# Nanobody edits against a Vagococcus DUF2969 domain-containing protein

Target sequence: MKKNKSVEVELNEVTVQRNGEMVTIYQLTSGKTVIGEITELSENKFQVSSGTSFNLFTKSIDSGCEELLRYWNLTN

Starting nanobody (VHH): QVQLQESGGGLVQAGGSLRLSCAASGSSISNYAVGWYRQAPGKLRELVAAIRSDGSTHYADSVKGRFTISRDNAKNTVYLQMNSLKAEDTAVYYCNALRFVSGTFSDYWGQGTQVTVSS

In silico complex, binder last:
Amino acid sequence: MKKNKSVEVELNEVTVQRNGEMVTIYQLTSGKTVIGEITELSENKFQVSSGTSFNLFTKSIDSGCEELLRYWNLTN
Amino acid sequence: QVQLQESGGGLVQAGGSLRLSCAASGSSISNYAVGWYRQAPGKLRELVAAIRSDGSTHYADSVKGRFTISRDNAKNTVYLQMNSLKAEDTAVYYCNALRFVSGTFSDYWGQGTQVTVSS
């Protein structure tokens, strides 16, 4: 059985250039560990990824964070 | 602080239905992300269904069309309606509620409820 937990995490916004376009990426971290990234594709479409095996879309940054944290729970 | 208690598990024949409940106390979970996980002996825990803080839902491919997650905020409870049950659905089902606020990730787990599907 999993125990309840409370940990500090940070969400950091960075803007990068991809295919000649500026793209906003939000990186979710705990300490030095990168949990995953949320890439803004449009106002209501975000690509949520962690490594090469976890990838889905959400309609908001908040939902994206929830999915990254849910995935991290499975592996930690 | 939030305490979660699952209920509604049991023994059911294949093709049958069960409704699991995840009742929360201590604080409202109306704006929490809530997920149902399951784990069978000797297997890794897997996400079954989730309802996000914005109300949107997600299902594992193995349960799509058979399971429905829902939220009743007045009862501070999240449900998992499980239809067309199969032997492969046999597992302990755990409820998880999570919150991400002001740089803090907190999550809460219930004790689990056993679901056993006989053929």

The site on this DUF2969 domain-containing protein had two parts. A helical face, including target E66, E67, R70 and L74, met the binder's CDR1, CDR2 and framework. Beside it, the target strand from K5 to E8 and the following V9 paired with CDR3. Residues are numbered sequentially along each chain, with no antibody numbering scheme. Nothing here was measured: all structures and outcomes are predictions.

## 1. S53→V/L98→F

Binder S53, in CDR2, hydrogen-bonded to target E66 through its side chain and backbone, while L98, in CDR3, only grazed target E66 and R70. For this pair, predicted binding was far lower than for the starting design, which remained the current lead. The variant could not be placed reliably on the target. Valine lacks serine's hydroxyl and phenylalanine may have crowded the helix, but the effects could not be separated.

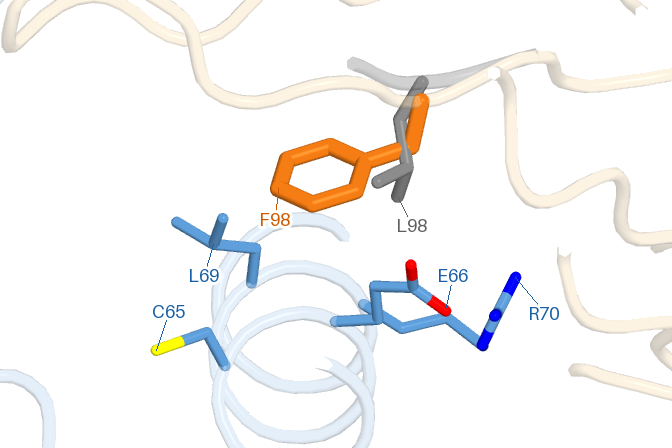
L98→F laid onto the earlier design's pose near target E66, L69 and R70, with the old side chain gray, the new one orange and target residues blue. Throughout, dashed lines are the polar contacts of just the one model drawn; some don't hold up in repeat predictions, and the text doesn't count them.

## 2. R52→I

Binder R52, in CDR2, lay against target S63 and formed a salt bridge with E67. The model suggested that this variant may well bind less tightly than the current lead, and it was dropped. Isoleucine only brushed target E66, E67 and R70. Although binder L98 now rested on R70, that apparently did not make up for the lost charge pair.

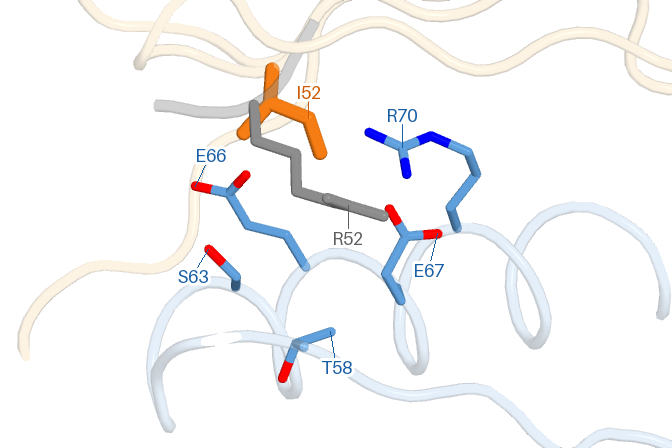
R52→I with target S63, E66, E67 and R70.

## 3. A50→M

The methyl group of binder A50, in CDR2, sat against target R70. Per the model, binding moved sharply downward, and the edit was discarded. No dependable binding arrangement emerged. With R70 already within reach of an alanine, there was probably no room for methionine.

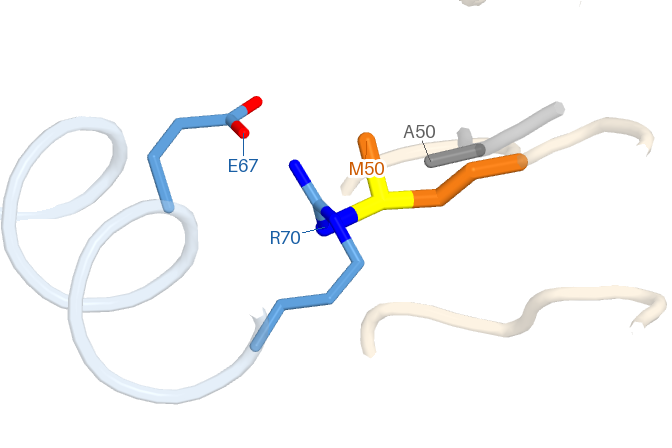
A50→M beside target E67 and R70.

## 4. L98→Y

This edit put an aromatic ring in place of binder L98, which lightly touched target E66 and R70. By the model's reckoning, the variant was a much weaker binder than the current lead, which stayed unchanged. Its position on the target was uncertain. As the phenylalanine variant had fared similarly, a rigid ring seemed too bulky for this spot.

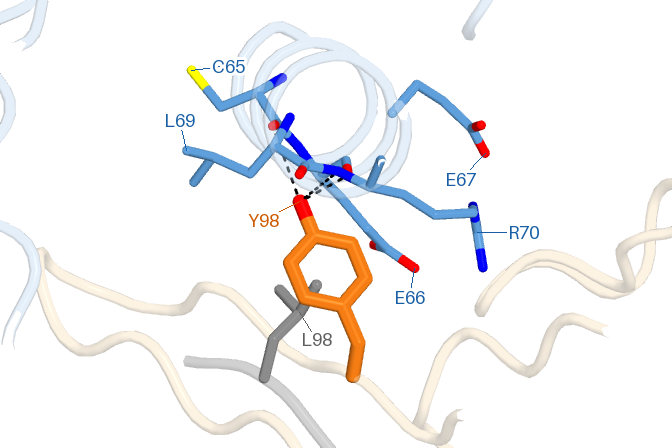
L98→Y near target E66, L69 and R70.

## 5. F105→R

Binder F105, in CDR3, nestled among target K5, V7, V9, L69 and W72, and its backbone paired with V7. Relative to the current lead, the edit made a far poorer predicted binder and was rejected. The model found no convincing complex. Arginine would bring a charge into a largely hydrophobic pocket, next to the positive K5, which was likely costly.

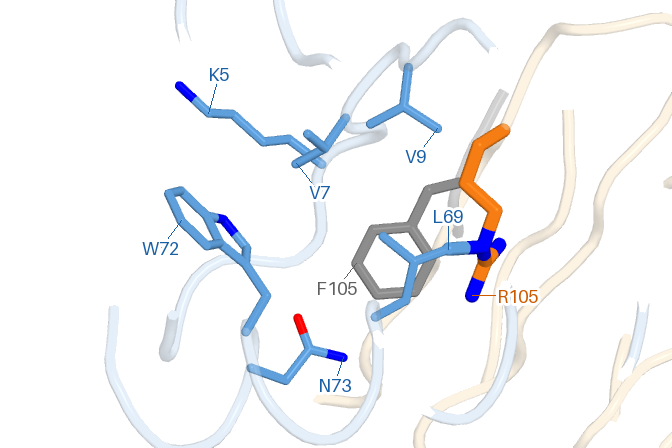
F105→R with target K5, V7, V9, L69 and W72.

## 6. H58→Q

Binder H58, in CDR2, had no consistent contact with the target. The model classed the edit as strongly affinity-enhancing, and the variant became the current lead. Glutamine made only glancing contact with target E67 and R70. Elsewhere, binder Y37 settled against target N73, N96 hydrogen-bonded to N73, and L98 leaned on R70. The flexible amide may have let the binder seat better on the helix, though its own contacts hardly explained so large a gain.

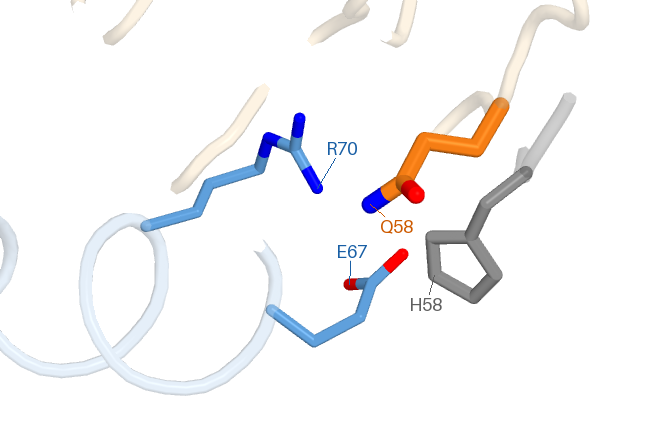
H58→Q near target E67 and R70.

## 7. A33→N

Binder A33, in CDR1, rested on target E66. With asparagine there, predicted binding was much lower, and the current lead was retained. N33 hydrogen-bonded to target E67 and R70, and binder Y37 gained a hydrogen bond to R70. However, Y37 lost its packing on target N73, and binder R45 its packing on L74. The new polar contacts seemed to come at the expense of the framework's fit.

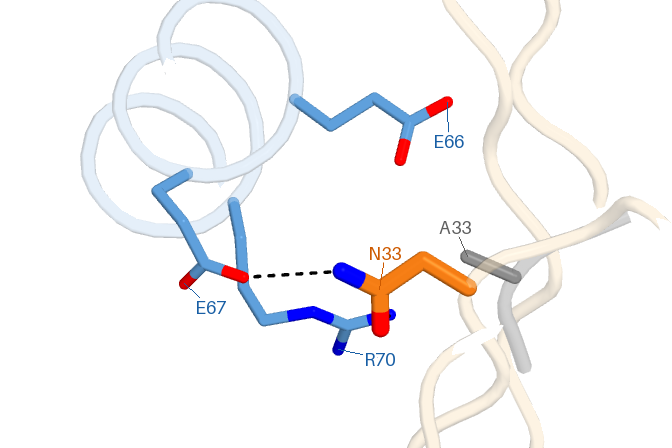
A33→N with target E66, E67 and R70.

## 8. A33→S/F105→L

Binder A33 touched target E66, while F105 filled the pocket of target V7, V9, L69 and W72. The prediction was that this variant may well bind far less tightly than the current lead, so neither edit was kept. S33 hydrogen-bonded to target R70, but binder S53 stopped bonding to E66. Leucine lost both the W72 contact and the backbone pairing with V7. An underfilled pocket and a disturbed E66 contact were both plausible causes.

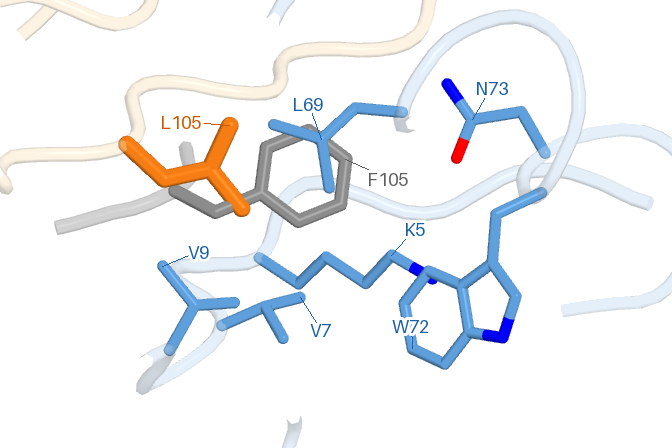
F105→L with target V7, V9, L69 and W72.

## 9. D107→H

Binder D107, in CDR3, lay against target K5, paired with its backbone and hydrogen-bonded to N73. Modelled binding moved downward from the current lead, and aspartate stayed. Histidine kept the K5 packing and the N73 bond but lost the backbone pairing. Giving up a negative charge beside a lysine probably also hurt.

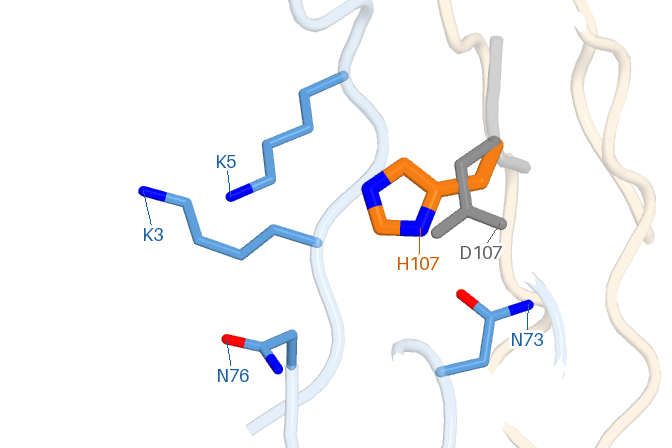
D107→H near target K3, K5 and N73.

## 10. A33→G/S53→Y

Both binder residues met target E66, A33 by packing and S53 by hydrogen bonding. By the model's estimate, the variant was a far weaker binder than the current lead and was set aside. Glycine scarcely reached target E66 or R70. Tyrosine kept the backbone bond to E66 but not the side-chain one, and binder R52 now pressed on E66. Either loss around this glutamate could have been responsible.

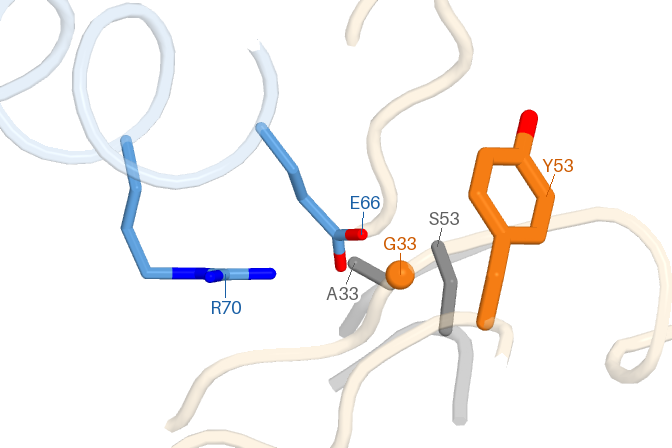
S53→Y and A33→G with target E66 and R70.

## 11. S53→Y/Q58→Y

Binder S53 hydrogen-bonded to target E66, and Q58 skimmed E67 and R70. Relative to the current lead, these edits gave a poorer predicted binder and were not carried forward. Y53 kept the backbone bond and, along with binder R52, packed against E66, while Y58 made no lasting contact. Binder R45 left target L74, and N96 lost its bond to N73. The added packing apparently did not offset the lost contacts, but neither edit was isolated.

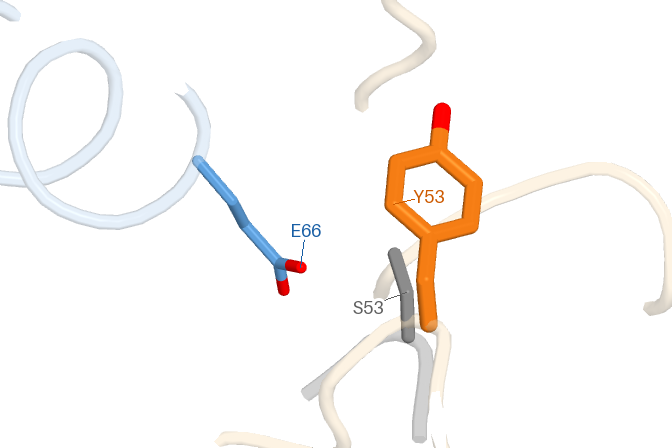
S53→Y beside target E66.

## 12. F105→W

This edit enlarged binder F105, whose ring contacted target V7, V9, L69 and W72. It was predicted to be strongly affinity-reducing, leaving the current lead in place. Tryptophan kept those contacts and the V7 backbone pairing, and also reached K5 and N73. Yet binder Y37 lost its bond to the target R70 backbone and its packing on N73, and R45 came off L74. The larger ring may have wedged the framework away from the helix.

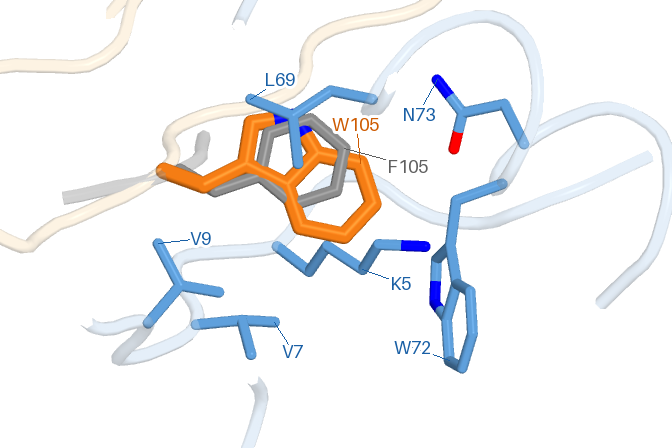
F105→W among target K5, V7, V9, L69, W72 and N73.

## 13. L98→M

In the current lead, binder L98 leaned on target R70. For methionine, predicted binding was higher, and this variant took over as the current lead. M98 packed along target E66, L69 and R70, although the contacts of binder R45 with target L74 and of N96 with N73 disappeared. A slender, flexible side chain could probably follow the helix surface where aromatic rings had not fitted.

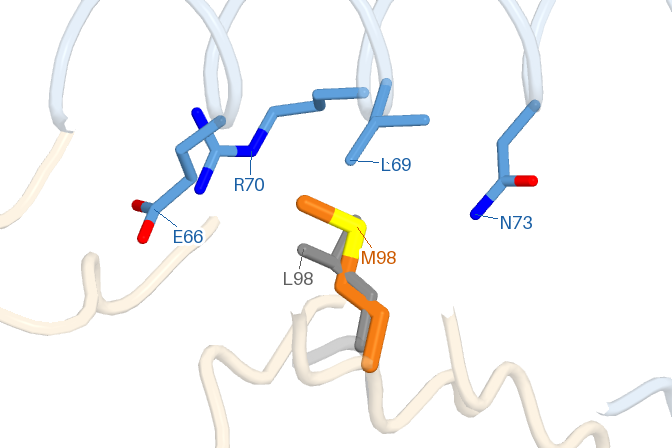
L98→M with target E66, L69, R70 and N73.

## 14. A33→G/Q58→Y

By now binder A33 only grazed target E66 and R70, and Q58 did the same with E67 and R70. According to the model, the variant may well bind less tightly than the current lead, and it was dropped. Glycine's contacts stayed faint, and tyrosine had no stable partner. Binder S106 engaged target S6 and D107 gained a bond to the K5 backbone, but M98 slipped off target E66 and F100 off L28. That lost packing may have outweighed the gains, whichever edit caused it.

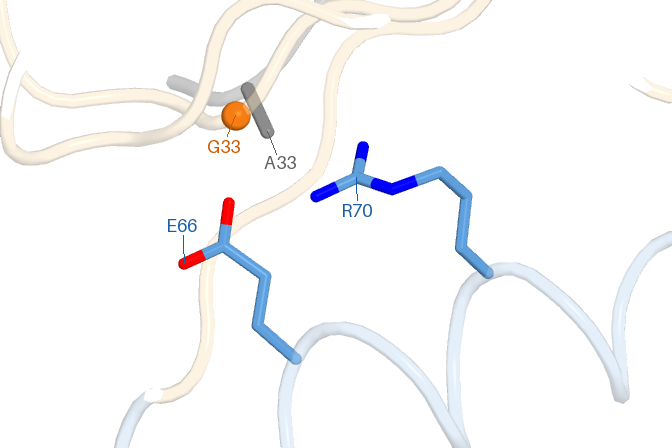
A33→G near target E66 and R70.

## 15. Y108→D

Binder Y108, at the end of CDR3, lay against target N4. Per the model, binding moved steeply downward, so tyrosine was retained. Aspartate hardly reached N4, and binder F100 lost target L28, although Q58 gained a hydrogen bond to R70. The ring probably both covered N4 and helped position CDR3.

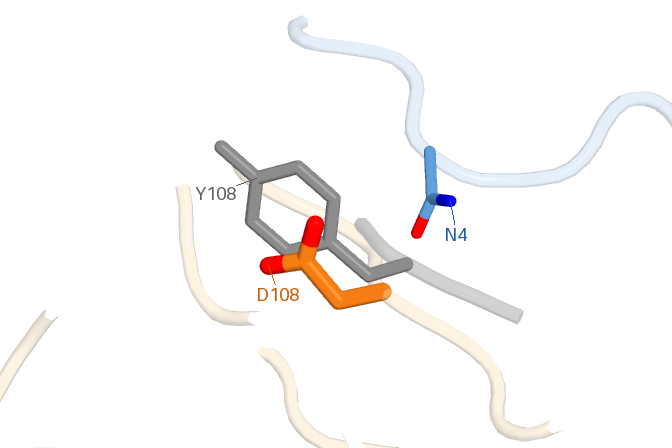
Y108→D beside target N4.

## 16. G103→N/T104→I

In CDR3, binder G103 paired with the backbone of target V9, and T104 hydrogen-bonded to E8. By the model's reckoning, the variant was a stronger binder than the current lead and replaced it. N103 preserved the backbone pairing, while I104 packed against E8 in place of the hydrogen bond. Isoleucine favors strand geometry and replacing glycine limits flexibility, so the pair may have steadied this stretch, though neither edit was tested alone.

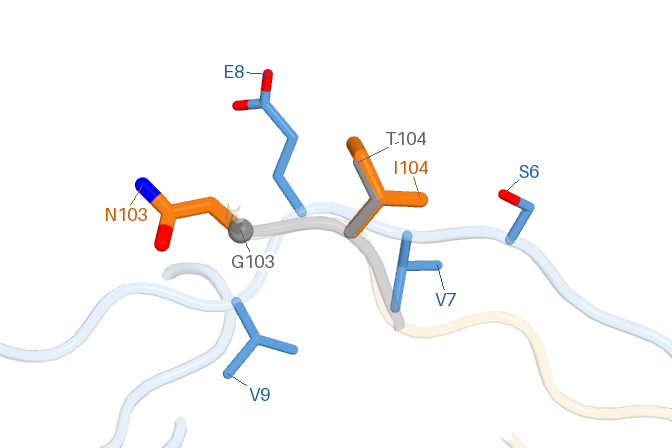
G103→N and T104→I along target S6, V7, E8 and V9.

## Final design

The best design overall carried H58→Q/L98→M/G103→N/T104→I. It was predicted to bind far better than the start, with a confidently modelled interface.

Final sequence: QVQLQESGGGLVQAGGSLRLSCAASGSSISNYAVGWYRQAPGKLRELVAAIRSDGSTQYADSVKGRFTISRDNAKNTVYLQMNSLKAEDTAVYYCNAMRFVSNIFSDYWGQGTQVTVSS

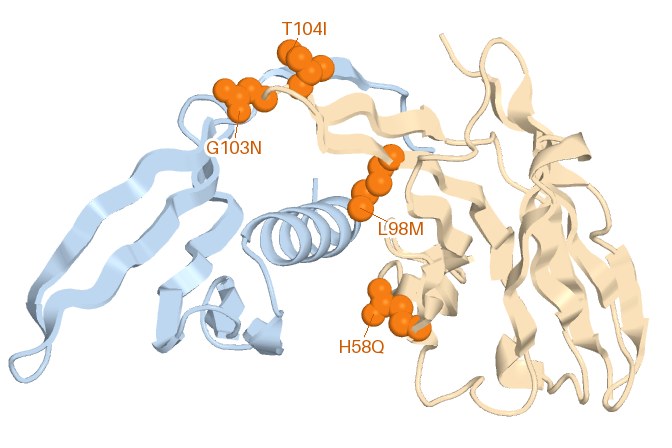
The final complex, with the target pale blue, the binder pale orange and side chains that differ from the start as orange spheres.

## What the predictions favored

Along the target strand, the predictions favored CDR3 backbone pairing with K5, V7 and V9, together with the combination of binder N103 and I104. Binder F105 suited the hydrophobic pocket between strand and helix, with F100 nearby on target V9, L28, C65 and L69. Binder D107 supplied a negative charge beside target K5, and Y108 a ring against N4.

On the helix, they favored a positive charge at binder 52 for target E67, a small hydroxyl at 53 for E66, alanines at 33 and 50, glutamine at 58 and a flexible hydrophobic chain at 98. Framework residues Y37, R45, L47 and W109 completed the interface but were never varied.

The changes to avoid were bulk at binder 50, aromatic rings at 98, charge or a larger ring at 105, and asparagine at 33. Added contacts were no guarantee of better predicted binding, particularly when they displaced packing elsewhere.